The starting design is a 73-residue minibinder that lays three helices against its target, a cyclic nucleotide-binding domain-containing protein from Verrucomicrobiae. All structures and outcomes here are computed, not measured in an experiment.

Target sequence: MNEAALIEVLRASSDFSSVSERSLGELVRSGTVREPAVGTEIVSQGEPSQQLWILLSGGLDILIGGEPINQVSRPGEVVGQISAVSMTPATATVRIASASTCLCIPHRALHQLFGAYPDLAEALLRSMAKYLGKR

Starting design: QRFFDDDEDEDDDELEEIAEELYDYLLKLIRRRKRRKDRDRISEVLEQFTKYFKEYFEREGSDEDRIALIAIV

Here is the predicted structure of the unmutated complex.
Amino acid sequence: MNEAALIEVLRASSDFSSVSERSLGELVRSGTVREPAVGTEIVSQGEPSQQLWILLSGGLDILIGGEPINQVSRPGEVVGQISAVSMTPATATVRIASASTCLCIPHRALHQLFGAYPDLAEALLRSMAKYLGKR
Amino acid sequence: QRFFDDDEDEDDDELEEIAEELYDYLLKLIRRRKRRKDRDRISEVLEQFTKYFKEYFEREGSDEDRIALIAIV
Repeated sequence: MNEAALIEVLRASSDFSSVSERSLGELVRSGTVREPAVGTEIVSQGEPSQQLWILLSGGLDILIGGEPINQVSRPGEVVGQISAVSMTPATATVRIASASTCLCIPHRALHQLFGAYPDLAEALLRSMAKYLGKR
Repeated sequence: QRFFDDDEDEDDDELEEIAEELYDYLLKLIRRRKRRKDRDRISEVLEQFTKYFKEYFEREGSDEDRIALIAIV
């Protein structure tokens, strides 16, 4: 999948809708496209994730205490970003549910990106802030 | 938006208030940054915000809030 195609997948997500094409290009170039085997736990509850994952195609299961509680299948969806950004233990397990392609971005790259590309930092901040207003 | 409720645990109110204050501070910092050390500060404060945000939802979030958070983050 080339860079332009990856940017188009990311731009389909509302979380990236305000991020410039240049910043999306840098995000894509900072990561690696991976195709983990079905059943792989790409994020393990209780362990820090050292990278965030963006679903490009396929499907993911979300588990707490081994119990499936949700599924993620929309291209452009992000998982594991709290753990990857803060380097704290993951709050859930993310498992490959079907043949999937993901963009994987390590914590160190995220740190550099947020400093260099403020629209990326603001996008992450806004994605979390909607939960502050729920109460 | 911050709320006031004398019947609730002060730890819950304090964590949410801290997160909201960090959100406002971080947004201002992002929009004003001019130098490399300001850029490193943005990343550092974002990491701190994310830690307080996680702690708040792990300790006091409803199961519905935790599921919504996990499904997006």

The binder's first helix sets Tyr23, Leu26 and Leu27 around target Leu125, while its Arg31 forms a salt bridge with target Glu122. The second helix uses Leu46, Phe49, Thr50 and Phe53 to cover a largely hydrophobic surface that includes target Ile82, Phe114, Met128 and Leu132. The third touches target Ile62 and Tyr131, and the binder's terminal Val73 makes backbone hydrogen bonds with target Gly80 and Gln81. Each mutant is built from, and compared with, the best design so far, called the working design.

I72V shortens a side chain in the third helix, and predicted binding moves upward. Ile72 rests against target Tyr131, whereas valine, one carbon smaller, only grazes that ring and target Gln81 and Ser127. Binder Ser43 and Glu47 also lose hydrogen bonds, so the contacts do not explain the gain. I72V joins the working design.

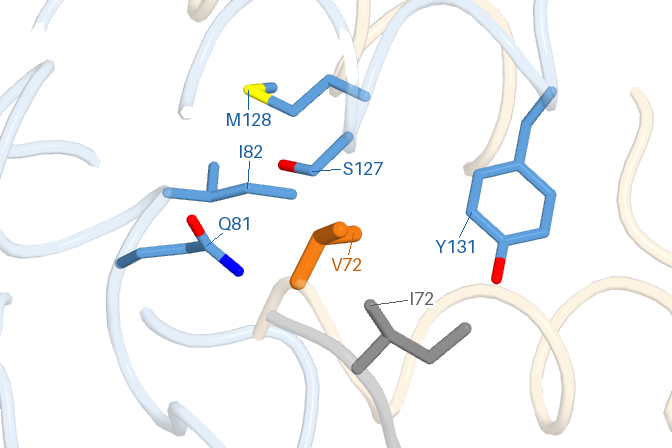
I72V beside target Gln81, Ser127 and Tyr131, with the old binder laid onto the new pose, the old side chain gray, the new one orange and target residues blue. Throughout, dashed lines are the polar contacts of just the one model drawn; a bond that most other predictions lack is treated as absent in the text.

F53L, K54H and F57V change the second helix together, and predicted affinity improves. Leu53 keeps the phenylalanine's contacts with target Ile82 and Met128 but exchanges Tyr131 for Leu132. Lys54 touches target Ile82 and Thr91 and hydrogen-bonds to the Pro89 backbone; histidine instead lies against target Thr88 and Pro89. Val57 still reaches target Tyr131. Smaller hydrophobic groups may fit this surface more easily, though no single mutation can take the credit. All three are kept.

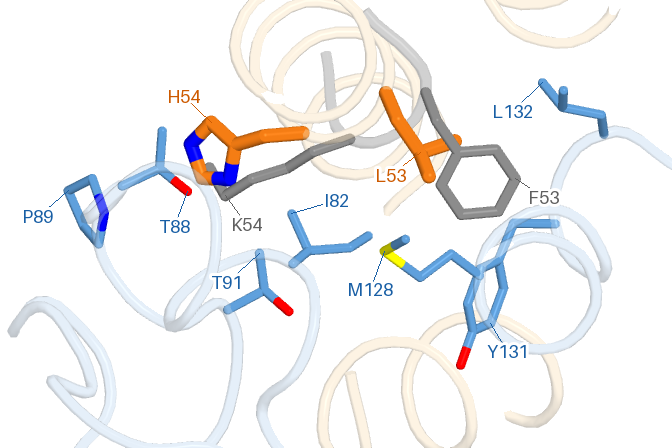
F53L and K54H with target Ile82, Thr88, Pro89, Met128 and Leu132.

If T50G is built into the second helix, the target is expected to find the binder a tighter partner. Threonine contacts target Val85 and Met128 and hydrogen-bonds to Ser86, while glycine makes only glancing contact. Glycine usually destabilizes a helix, but removing the side chain may let this one settle closer: binder Ser43 now meets target His111, and binder Lys51 meets target Thr88. T50G is carried forward.

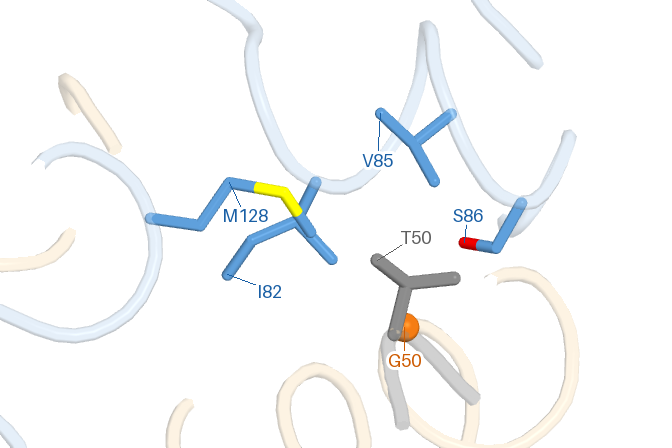
T50G with target Ile82, Val85, Ser86 and Met128.

A71R, in the third helix, leaves the modelled hold on the target about as it was. Alanine skims a patch around target Ile62 and Ile64, and arginine merely brushes target Lys130. Neither engages closely, which may be why the added size and charge matter little. Ala71 stays.

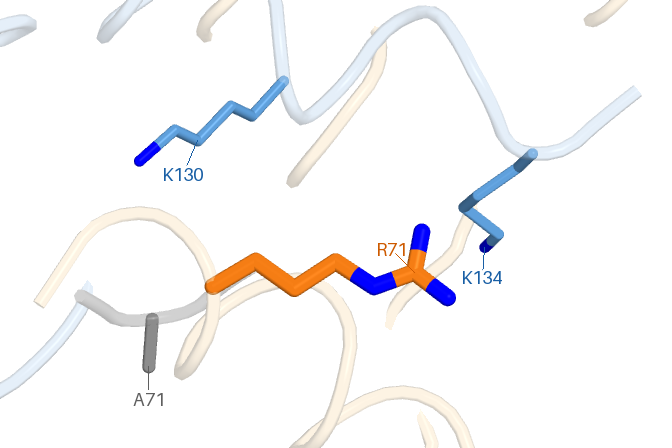
A71R near target Lys130 and Lys134, with the old binder laid onto the new pose.

For L26F, in the first helix, predicted binding strength is far lower than for the working design. Both side chains press on target Leu125. Elsewhere, binder Glu16 and Arg33 lose hydrogen bonds to the target backbone, and binder Leu46 changes partners. The rigid ring is plausibly too bulky here and displaces the surrounding interface. Leu26 is retained.

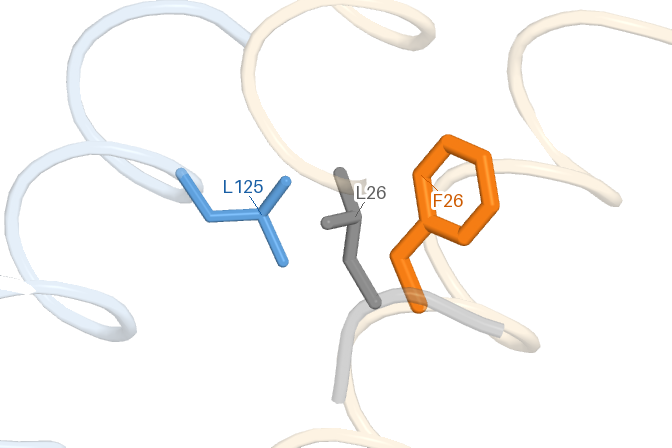
L26F beside target Leu125.

The model says that I30V, R33G and Y56L together leave binding about level. In the first helix, Val30 keeps target Ala121 and trades Pro118 for Leu125. In the following loop, glycine gives up the arginine's hydrogen bonds to the backbone of target Gly115 and Ala116. In the second helix, Leu56 scarcely reaches target Leu132, on which the tyrosine rests. These contacts may be dispensable, or the mutations may offset one another. None is kept.

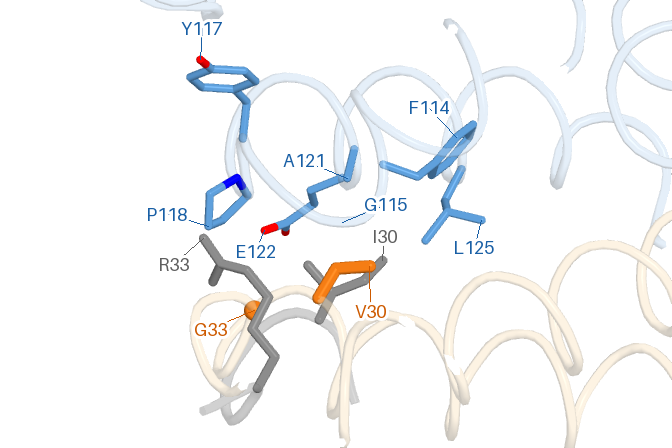
I30V and R33G with target Gly115, Pro118, Ala121 and Leu125.

After E16H, in the first helix, computed binding moves neither up nor down to any real degree. Both residues lean on target Leu132, and the hydrogen bond shifts from the backbone of target Gly133 to that of Leu132. One polar contact seems to stand in for another. Glu16 stays.

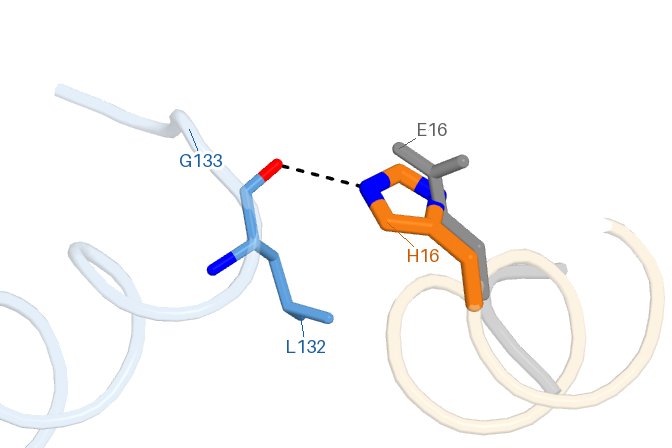
E16H with target Leu132 and Gly133.

L27I, also in the first helix, brings no clear departure in predicted affinity. Isoleucine has the same volume as leucine and touches the same target residues, Glu122 and Leu125, so the different branching appears tolerated. The working design is unchanged.

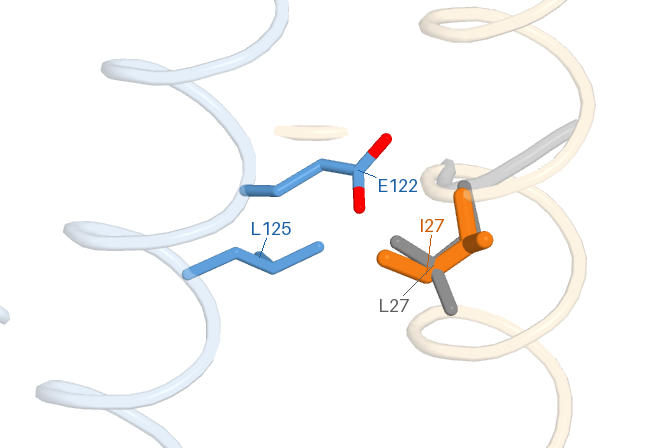
L27I with target Glu122 and Leu125.

With I42F, A68W and V73M built in, the binder is predicted to be a looser partner. Position 42, in the second helix, contacts target Phe114 either way. In the third helix, Ala68 has a backbone hydrogen bond to target Asn70, which tryptophan gives up as it meets target Lys134. At the terminus, methionine still touches target Ile82 but loses the valine's backbone pairing with Gln81 and Ile82. Disrupted anchoring of the tail is a reasonable explanation, although the three effects cannot be separated. The mutant is dropped.

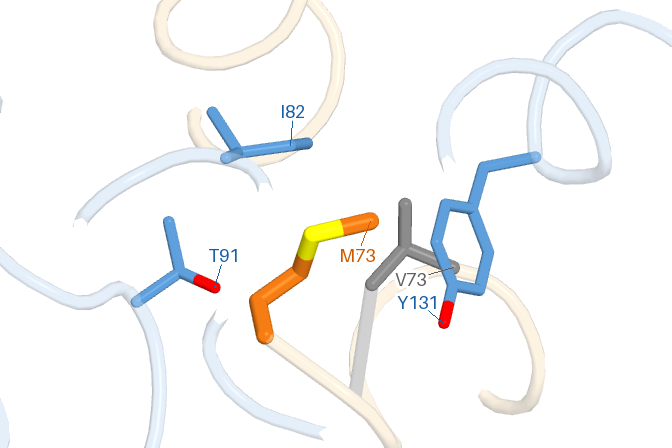
V73M with target Ile82, Thr91 and Tyr131, with the old binder laid onto the new pose.

V73I leaves the computed hold essentially as it was. Like valine, isoleucine nestles against target Gln81, Ile82 and Tyr131. It keeps the backbone pairing with Gln81 and replaces the hydrogen bond to Ile82 with one to Tyr131. Either beta-branched residue seems to suit the terminus, and Val73 stays.

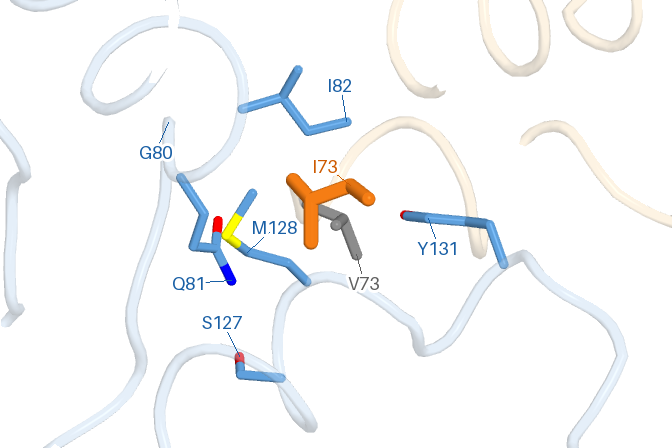
V73I with target Gln81, Ile82 and Tyr131.

For H54K, which restores the original lysine in the second helix, predicted binding strength is roughly level with the working design. Both residues lie against target Thr88 and Pro89, though lysine lacks the hydrogen bond that histidine now makes to the Pro89 backbone. This suggests that histidine is not essential, at least in the present background, but it remains in place.

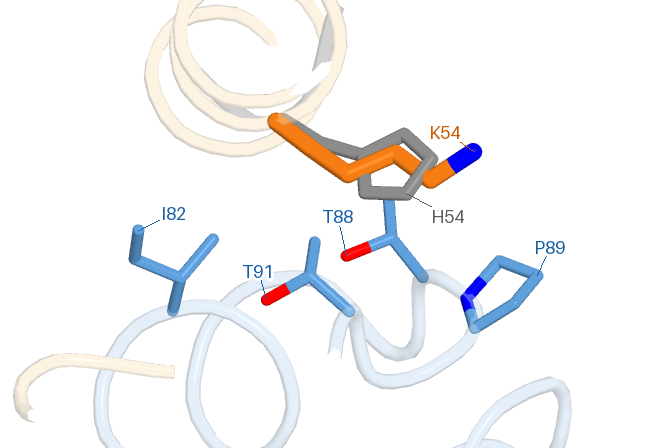
H54K with target Ile82, Thr88, Pro89 and Thr91.

According to the model, H54N leaves the interface about as strong. Asparagine preserves the contact with target Thr88 and the hydrogen bond to the Pro89 backbone, but no longer lies against the proline. The position apparently accepts quite different polar side chains. His54 is retained.

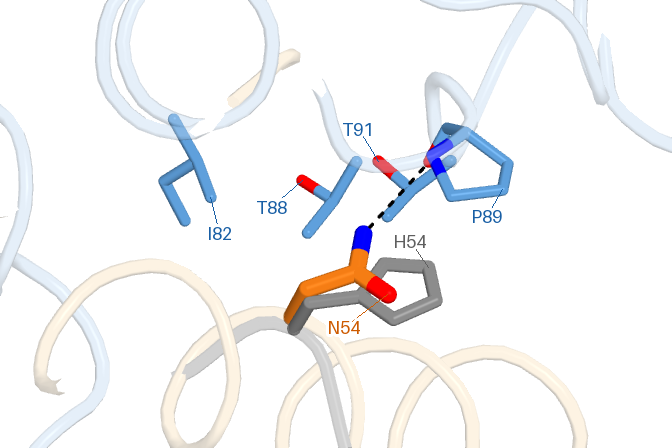
H54N with target Ile82, Thr88, Pro89 and Thr91.

With L69V, in the third helix, modelled binding moves upward. Leucine and valine both contact target Tyr131, but now binder Ile70 does too. Binder Glu20 also gains a salt bridge with target Arg135, while binder Glu16 loses its hydrogen bond to target Gly133. The shorter side chain may let the target's C-terminal stretch fit more snugly. L69V enters the working design.

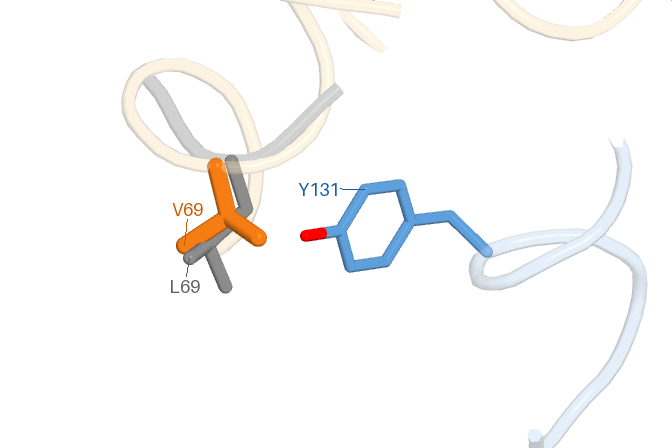
L69V beside target Tyr131.

I70K, at the next position, brings a decline in predicted affinity. Lysine still touches target Tyr131, but the salt bridge from binder Glu20 disappears, as do the contacts of binder Ser43 and Lys51 with target His111 and Thr88. A flexible, charged chain may support this arrangement less well than a compact hydrophobic one. Ile70 stays.

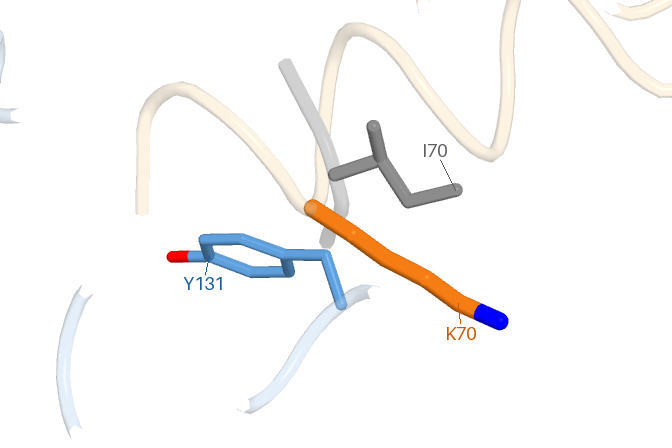
I70K beside target Tyr131.

If L27I is introduced again, now alongside L69V, the target is expected to find a much unchanged partner. Contacts with target Glu122 and Leu125 persist. Binder Tyr56 and Arg66 lose hydrogen bonds to the target backbone, apparently at little cost. Leu27 is kept.

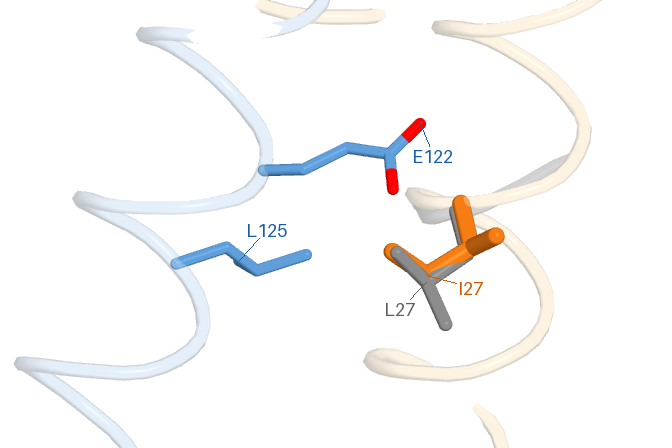
L27I beside target Glu122 and Leu125.

E20D, in the first helix, leaves the predicted hold looser. Glutamate rests on target Leu132 while pairing with Arg135. The shorter aspartate loses the Leu132 contact but forms salt bridges with both target Lys134 and Arg135, and binder Asp24 pairs with Arg135 too. Exposed charge pairs compete with water and may not repay the lost packing, or the lost hydrogen bond from binder Tyr56 to target Gly133. Glu20 stays.

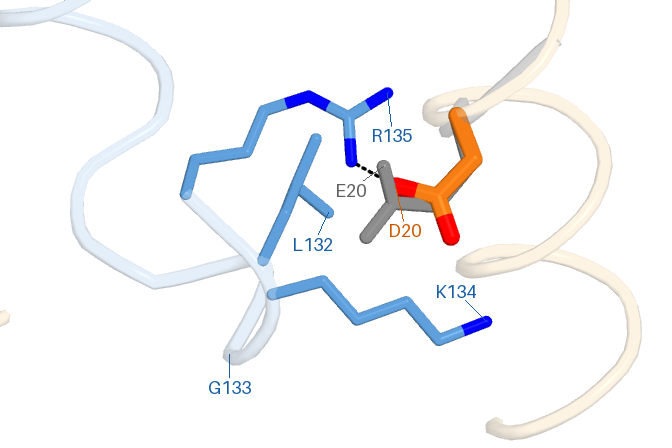
E20D with target Leu132, Gly133, Lys134 and Arg135.

The best design overall carries T50G, F53L, K54H, F57V, L69V and I72V. It is predicted to bind far better than the starting design, and its interface is modelled with confidence.

Final design: QRFFDDDEDEDDDELEEIAEELYDYLLKLIRRRKRRKDRDRISEVLEQFGKYLHEYVEREGSDEDRIAVIAVV

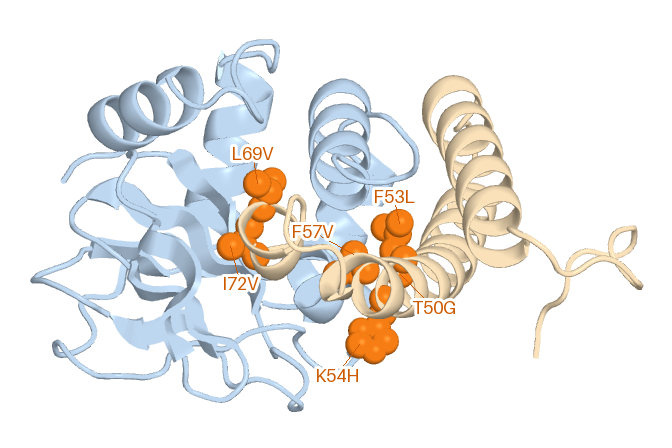
The final complex, with the target pale blue, the binder pale orange and side chains that differ from the start shown as orange spheres.

For this target, the predictions favor hydrophobic coverage without excess bulk. Binder Tyr23, Leu26, Leu27 and Phe49 surround target Leu125; position 27 accepts isoleucine, but phenylalanine at 26 should be avoided. Along the second helix, the favored combination is Leu46 against target Val85 and Phe114, glycine at 50, and the aliphatic Leu53 and Val57, although those last two were tested only in a group. Binder position 54 can be histidine, lysine or asparagine.

In the binder's tail, the predictions favor valine at 69 and 72, isoleucine over lysine at 70, and valine or isoleucine at 73, with backbone hydrogen bonds to the target's Gly80 to Ile82 segment. They disfavor enlarging binder positions 42, 68 and 73 together. At binder position 20 they prefer glutamate, which reaches both target Leu132 and Arg135, to the shorter aspartate despite its extra salt bridges.